Q: How does a small protein grip a site where oily side chains and glycine-containing loops lie among aspartates that are well content in water? The target is the N-terminal domain of a Crinkler effector protein from Phytophthora.

Target sequence: MVKLFCAIFGVAGSAFEVNIDGAESVAALKKAIKDQSDGLITDPWTKLQLFLAKKGDRWLPDDDTLDAVLQSGDDTSYVKMRASWKLNKPSLFGPNVSLGEDVIHVLVVQK

Starting binder, 91 residues: SPKVYAFALSPNSFLIVIGDEGEVISAIVSIPKEETKKRLVAKRFVLDGKRYVLWVRYRKERPVRFILRDENGRLFTAKPRSAEEARKFLQ

Here is the predicted structure of the unmutated complex.
Amino acid sequence: MVKLFCAIFGVAGSAFEVNIDGAESVAALKKAIKDQSDGLITDPWTKLQLFLAKKGDRWLPDDDTLDAVLQSGDDTSYVKMRASWKLNKPSLFGPNVSLGEDVIHVLVVQK
Amino acid sequence: SPKVYAFALSPNSFLIVIGDEGEVISAIVSIPKEETKKRLVAKRFVLDGKRYVLWVRYRKERPVRFILRDENGRLFTAKPRSAEEARKFLQ
């Protein structure tokens, strides 16, 4: 099981945690995100676009600067996560990837 | 269009103020104290016959953000304001 922190583009303060097995796909993560969003996600889970919240080796900090990032809606700086990829992929959340503290791992785009 | 303000009266109690076309209505919305240990808590409430959902983002049991959805699906977000700010705002 991995614990990932997710935030919604366009919704300041929307950060929430999601628990999922690292052997699952990004497609499964979309469903887990919707199911664990406590109603914030209203789109069908198959329509969600996920982006890796990492620039270089640094995760996006979950602090006051996050609000500006979320309100900008600019996802062009982040890698799009393809639905068929496994979460334990070394470039995503593999066993040697440090998840850190007080950070965001996944950015979610919905309509 | 309505203006929405949220004031934190305590870690788990909020004054929600909605101003629209010169009218001001308000509700006190409370979250069970034990739920302030969660990172995100949703509370549904009714004000003036309309349905709302309030999400409160917590960090270390302190509210750090609110998200309000009205029955038309419109979202309002902001940091919770203080009780002192509520008194000044409503003067």
């Amino acid at each position: 099981m991995v614990k990932l922190f997710c935030a919604i583009f366009g919704v300041a303060g929307s950060a929430f945690e999601v628990n999922i097995d690292g052997a699952e796909s990004v497609a499964a993560l979309k469903k887990a995100i919707k199911d664990q969003s406590d109603g914030l996600i209203t789109d069908p889970w198959t329509k969600l676009q996920l982006f890796l919240a990492k620039k270089g080796d640094r995760w996006l900090p979950d602090d006051d600067t996050l609000d500006a990032v979320l309100q900008s809606g600019d996802d062009t700086s982040y890698v799009k996560m393809r639905a068929s990829w496994k979460l334990n992929k070394p470039s995503l959340f593999g066993p040697n990837v440090s998840l850190g503290e007080d950070v965001i791992h996944v950015l979610v785009v919905q309509k | 269009s309505p203006k929405v303000y949220a004031f934190a009266l305590s870690p788990n109690s909020f004054l929600i103020v909605i101003g629209d076309e010169g009218e001001v209505i308000s509700a006190i919305v409370s979250i069970p104290k034990e739920e302030t240990k969660k990172r995100l808590v949703a509370k549904r409430f009714v004000l003036d016959g309309k349905r709302y959902v309030l999400w409160v983002r917590y960090r270390k049991e302190r509210p750090v953000r609110f998200i309000l959805r009205d029955e038309n699906g419109r979202l309002f977000t902001a940091k919770p304001r203080s009780a002192e700010e509520a008194r000044k705002f409503l003067q």

A: It has to repay the cost of displacing that water, through close fit and well-placed polar partners. All the structures and changes in binding here come from computation, not measurement.

Q: The starting binder has no dependable modelled position on the target, so its loop residue K79 has no known partners. Would K79N be an upgrade?

A: No, a predicted downgrade. The mutant also fails to settle. Losing a positive charge might matter near an acidic surface, but there are no contacts to confirm that.

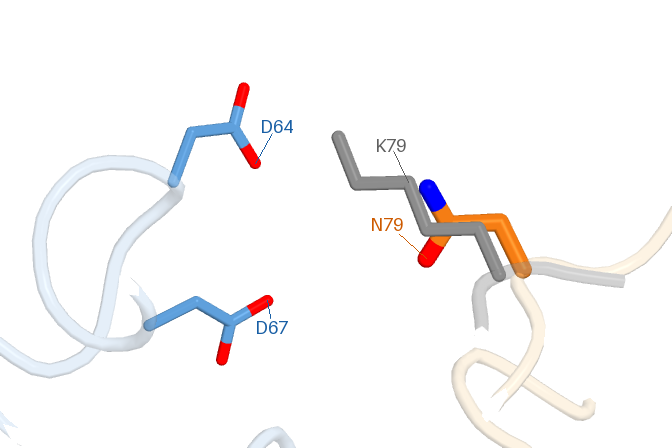
Binder swap K79N near target D64 and D67, with the old side chain gray, the new one orange and target residues blue. Only one of the repeated predictions is pictured each time, with dashes for its possible hydrogen bonds; the text counts only contacts that most of the models share.

Q: Binder R59, in strand 5, likewise has no assignable contacts. How would you characterise R59P?

A: Neutral: predicted binding is about the same, and the placement stays uncertain. With neither version docked convincingly, this says little about the position.

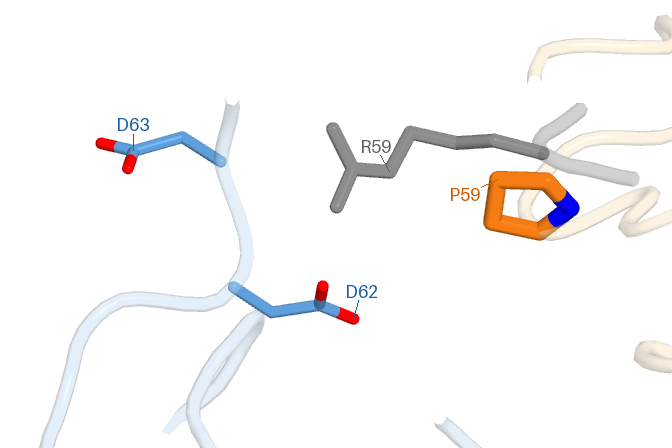
Binder swap R59P with target D62 and D63.

Q: What is your estimate for I67R, in the binder's strand 6, where the isoleucine has no established partners?

A: It weakens binding, by this estimate. No reliable arrangement emerges to explain why, and the starting design stays.

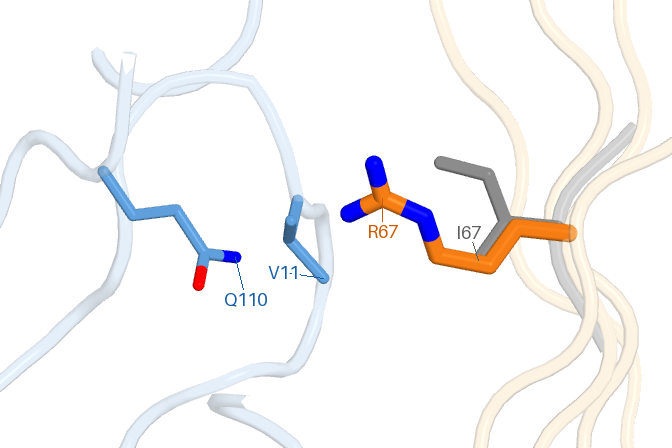
Binder swap I67R with target V11 and Q110, the old binder laid onto the new pose.

Q: Suppose W55Y goes into the binder's strand 5, replacing a tryptophan with no defined contacts. An upgrade?

A: Yes, a predicted upgrade, and this becomes the best design so far. The binder now takes a definite position, with Y55 lying against target D38 and L40 and hydrogen-bonding to the D38 backbone. The smaller ring and its hydroxyl probably suit a spot that offers both an oily surface and a polar partner.

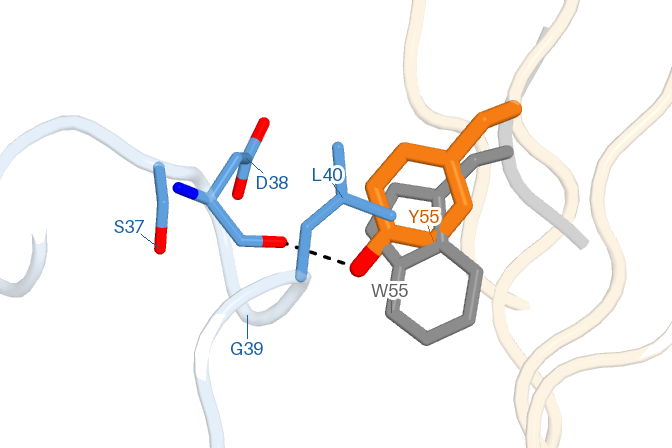
Binder swap W55Y with target S37, D38, G39 and L40.

Q: In that design, binder L40 in strand 4 only grazes target G13, A15, F16 and the target's own L40. What is the effect of L40V?

A: Strongly unfavourable: predicted binding suffers badly, and the docking becomes uncertain. Such light contacts hardly explain so large a loss. Leucine's shape may support the surrounding interface or the binder's own fold.

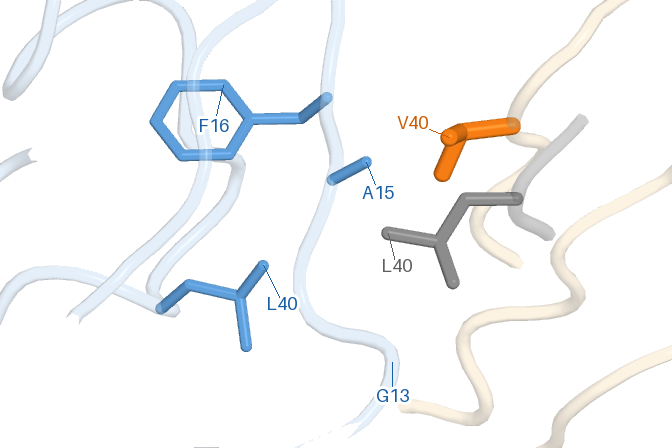
Binder swap L40V with target G13, A15, F16 and L40.

Q: Binder A42, in strand 4, brushes target D38, while binder R69, in strand 6, hydrogen-bonds to the target's G39 backbone. Does A42L+R69E strengthen, weaken or preserve binding?

A: It weakens it greatly, by this estimate, leaving no trustworthy placement. Leucine could crowd D38, and glutamate cannot donate a hydrogen bond as arginine does. Either swap could be responsible.

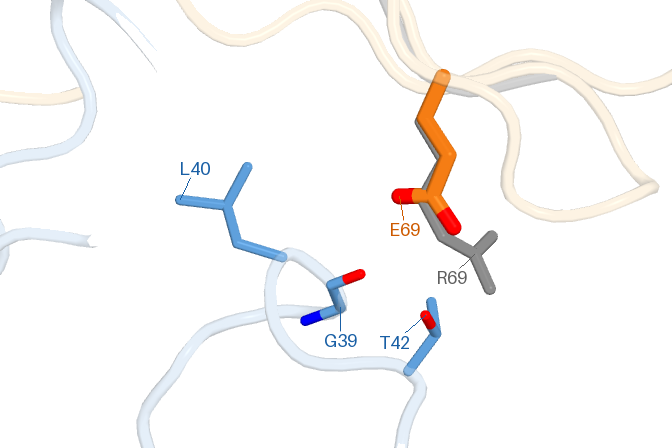
Binder swap R69E with target G39, L40 and T42, the mutant laid onto the earlier design's pose.

Q: Binder R44, also in strand 4, just reaches target D38. Would R44Y be an upgrade?

A: No, a predicted downgrade, with the binder's position again in doubt. A positive charge near that aspartate may help even without close contact.

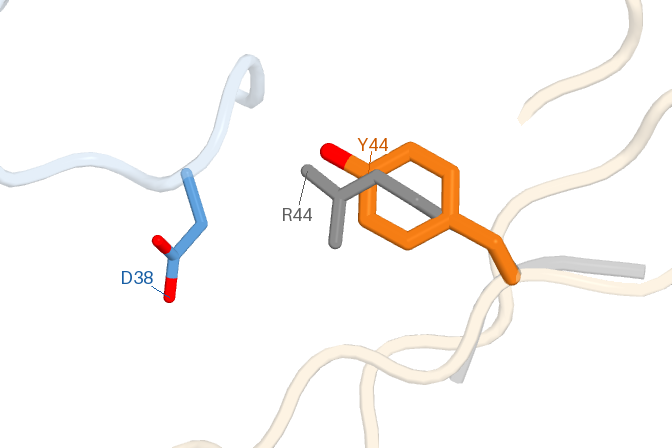
Binder swap R44Y with target D38.

Q: Binder I67 now rests against target V11, G13, S14 and L40. How would you characterise I67M?

A: Unfavourable: predicted binding suffers and the fit is no longer well defined. Methionine is oily too, so this patch seems to favour isoleucine's compact, branched shape, which would also fit the earlier loss with arginine.

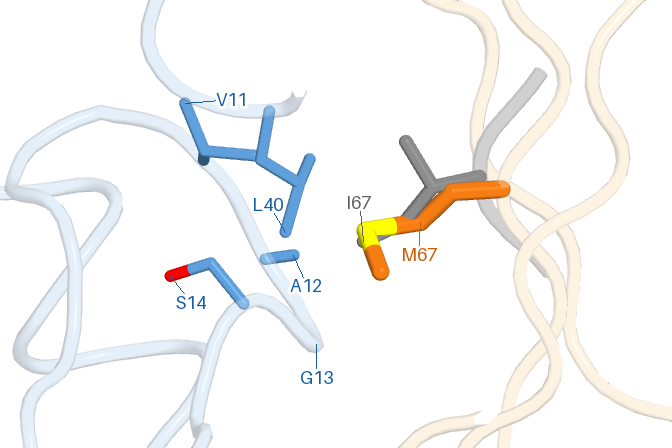
Binder swap I67M with target V11, A12, G13, S14 and L40.

Q: Binder R39, in a loop, leans on target F5 and forms salt bridges with D62 and D102. What is your estimate for R39E+I67V, which also alters that isoleucine?

A: Much weaker binding, by this estimate, with no settled arrangement. Glutamate would face like charges, and valine would cover less of the patch around target V11. Their effects cannot be separated.

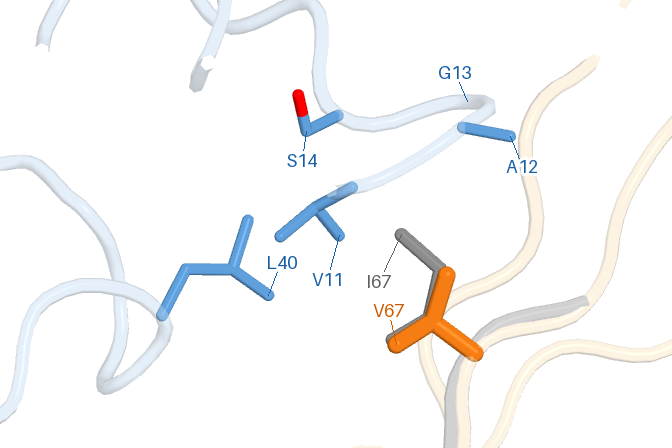
Binder swap I67V with target V11, A12, G13, S14 and L40, the mutant laid onto the earlier design's pose.

Q: Binder R57, in strand 5, touches target G13 and pairs with D62. Is R57H an upgrade?

A: No, more of a wash in the prediction, and it is not kept. Histidine loses the salt bridge but lies against target G13 and A15. Binder R39, L40 and A42 also gain packing on target A15, F16 and D38 respectively, which may compensate.

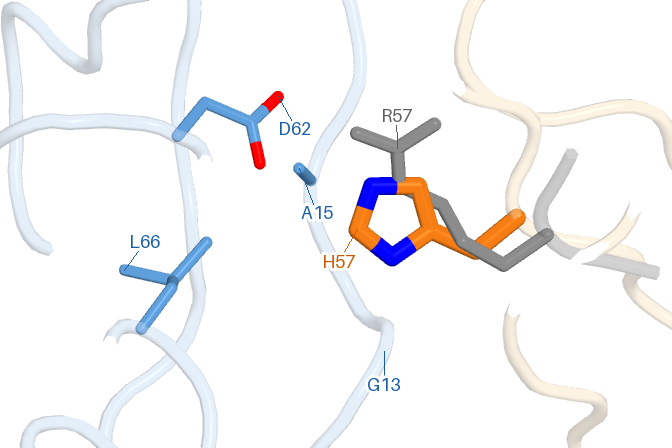
Binder swap R57H with target G13, A15, D62 and L66.

Q: What about L40I+R44H, changing the binder's light contacts around target F16 and D38?

A: Unfavourable: predicted binding suffers, and the docking is unreliable. Isoleucine branches nearer the backbone than leucine, and histidine is mostly uncharged, so either shape or charge could be at fault.

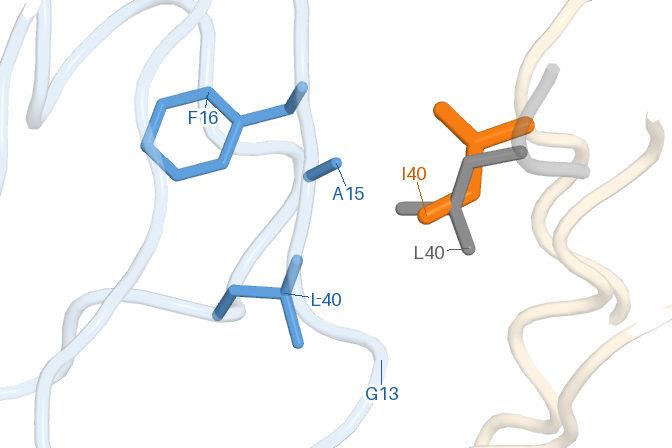
Binder swap L40I with target G13, A15, F16 and L40.

Q: R39H+L40Y replaces the binder's salt-bridging loop arginine and the leucine near target F16. Your estimate?

A: Binding is expected to weaken, and no clear placement survives. Tyrosine may be too bulky, or histidine a poor partner for target F5, but this mutant isolates neither.

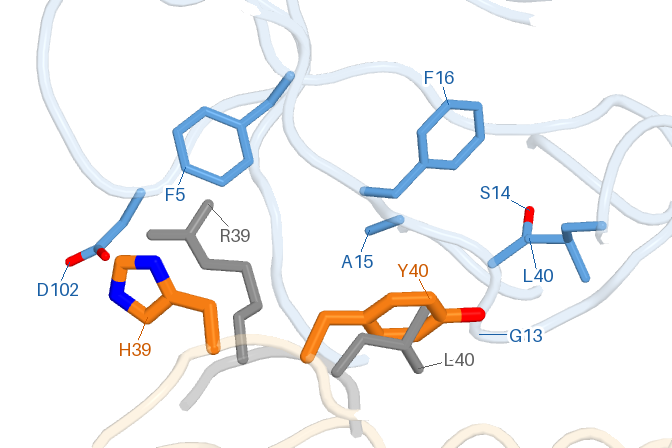
Binder swaps R39H+L40Y with target F5, G13, S14, A15, F16, L40 and D102.

Q: Binder L75, in strand 7, sits against target V11 and L40. Suppose L40F+L75E changes both it and that same leucine near F16. An upgrade?

A: No, a steep predicted downgrade, without a credible docked position. Burying glutamate against oily side chains is usually costly, though the larger ring at binder position 40 may share the blame.

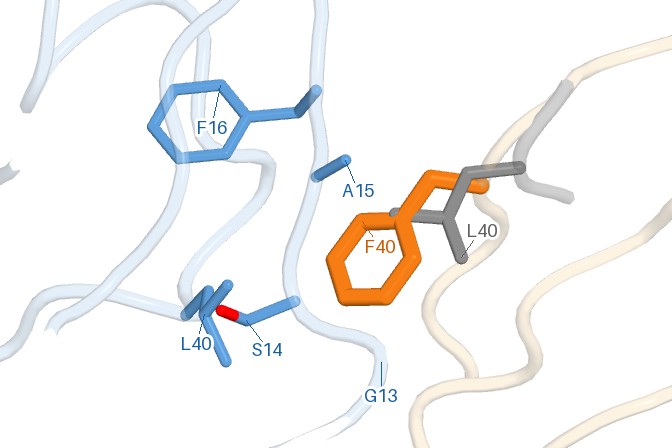
Binder swap L40F with target G13, S14, A15, F16 and L40.

Q: How would you characterise R39I alone, given that this binder arginine meets target F5, D62 and D102?

A: Favourable: predicted binding improves, making this the best design so far. Isoleucine gives up the salt bridges but nestles against target F5, A15 and F16. Binder A42 and R57 gain packing on target D38 and A15 respectively, and binder R59 gains a hydrogen bond to the target's D62 backbone. Covering the oily patch seems worth more here than water-exposed charge pairs.

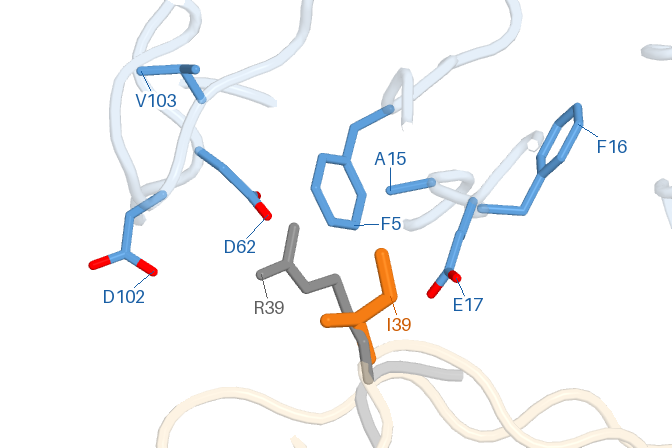
Binder swap R39I with target F5, A15, F16, E17, D62, D102 and V103.

Q: Binder K43, in strand 4, has no lasting target contact. Binder R65, in strand 6, lies on target A12 and G13 and pairs with D67. What is your estimate for K43V+R65A?

A: It strengthens binding, by this estimate, and both swaps are carried forward. V43 still has no regular partner, A65 only skims target G13 and D67, and binder I39 loses its packing on A15. The contacts do not explain the gain. Valine may steady the strand, or removing arginine may ease crowding.

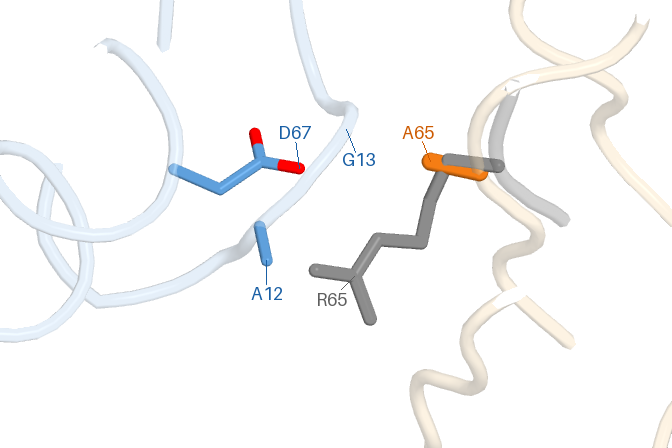
Binder swap R65A with target A12, G13 and D67.

Q: Binder T36, in helix 1, has no consistent target contact, while binder R69 touches target G39 and hydrogen-bonds to its backbone. Would T36R+R69K be an upgrade?

A: Yes, a predicted upgrade, and both swaps join the best design so far. K69 keeps the hydrogen bond without the packing, R36 finds no steady partner, and binder I39 regains target A15. Extra positive charge might suit this acidic site, but neither swap can take the credit alone.

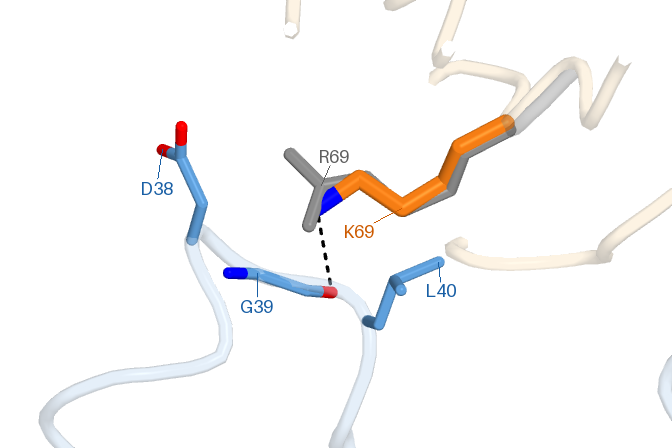
Binder swap R69K with target D38, G39 and L40.

Q: Binder I39 covers target F5, A15 and F16, and binder I67 covers V11, G13, S14 and L40. What is the effect of I39L+I67N?

A: Strongly unfavourable: predicted binding suffers badly, and the binder has no assured position. Asparagine puts a polar group on a largely oily patch, consistent with the other losses at 67. Whether leucine would serve at 39 remains open.

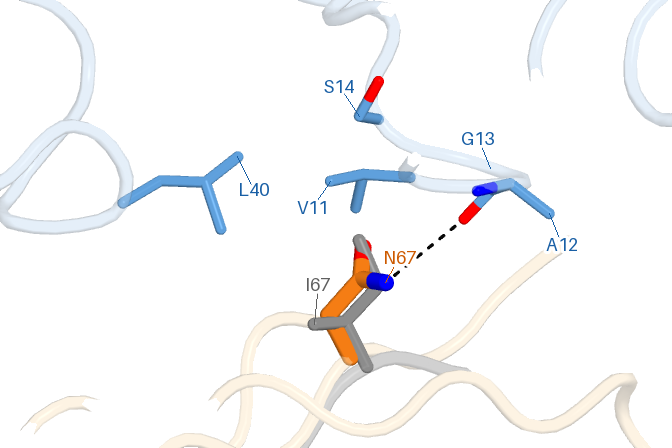
Binder swap I67N with target V11, A12, G13, S14 and L40.

Q: Binder L40 lightly meets the surface around target F16, and binder Y55 lies on target D38 and L40, bonded to the D38 backbone. Your estimate for L40M+Y55Q?

A: Binding is expected to weaken greatly, and the docking loses definition. Glutamine can hydrogen-bond but lacks the ring, and methionine changes leucine's shape. Either or both may matter.

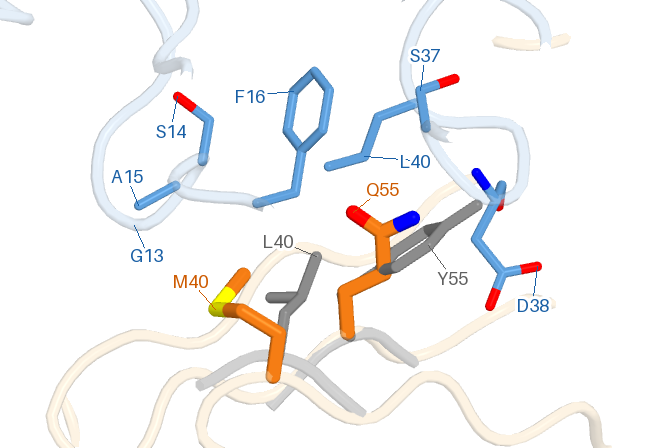
Binder swaps L40M+Y55Q with target G13, S14, A15, F16, S37, D38 and L40, the mutant laid onto the earlier design's pose.

Q: Which design comes out best overall?

A: The one carrying T36R+R39I+K43V+W55Y+R65A+R69K. It is predicted to bind far better than the start, with a confidently modelled interface.

Final binder: SPKVYAFALSPNSFLIVIGDEGEVISAIVSIPKEERKKILVAVRFVLDGKRYVLYVRYRKERPVAFILKDENGRLFTAKPRSAEEARKFLQ

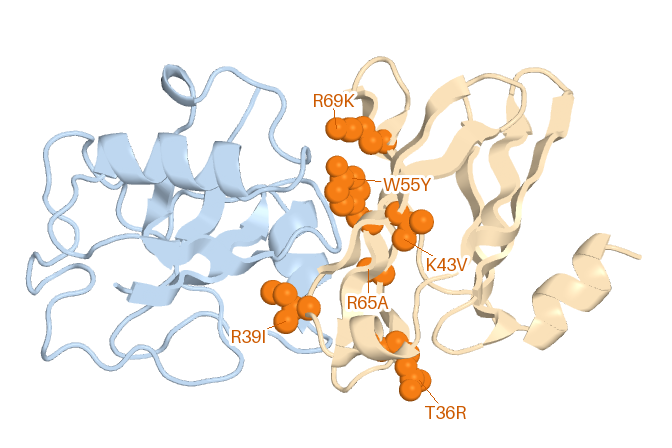
The whole final complex, target pale blue and binder pale orange, with side chains that differ from the start as orange spheres.

Q: So what does this target want from a binder?

A: The predictions favour a closely fitted oily centre: binder I39 on target F5, A15 and F16, binder I67 on V11, G13, S14 and L40, and binder L75 on V11 and L40. Binder Y55 adds a ring against target D38 and L40, plus a hydrogen bond to the D38 backbone.

Around that centre, they favour positive side chains that can donate hydrogen bonds. Binder R44 pairs with target D38, and binder K69 bonds to the G39 backbone. Binder R57 touches target G13 and A15 and pairs with D62, although histidine did about as well in an earlier design. Binder R59 pairs with target D62 and D64 and bonds to the backbone of D62 and D63. Salt bridges are not all worth keeping, since those from binder positions 39 and 65 disappear in mutants predicted to improve.

The predictions argue against replacing binder L40, I67 or R44, even where the contact looks slight or the substitute similar. They also caution against glutamate at binder positions 39, 69 and 75, though each appears only alongside another swap.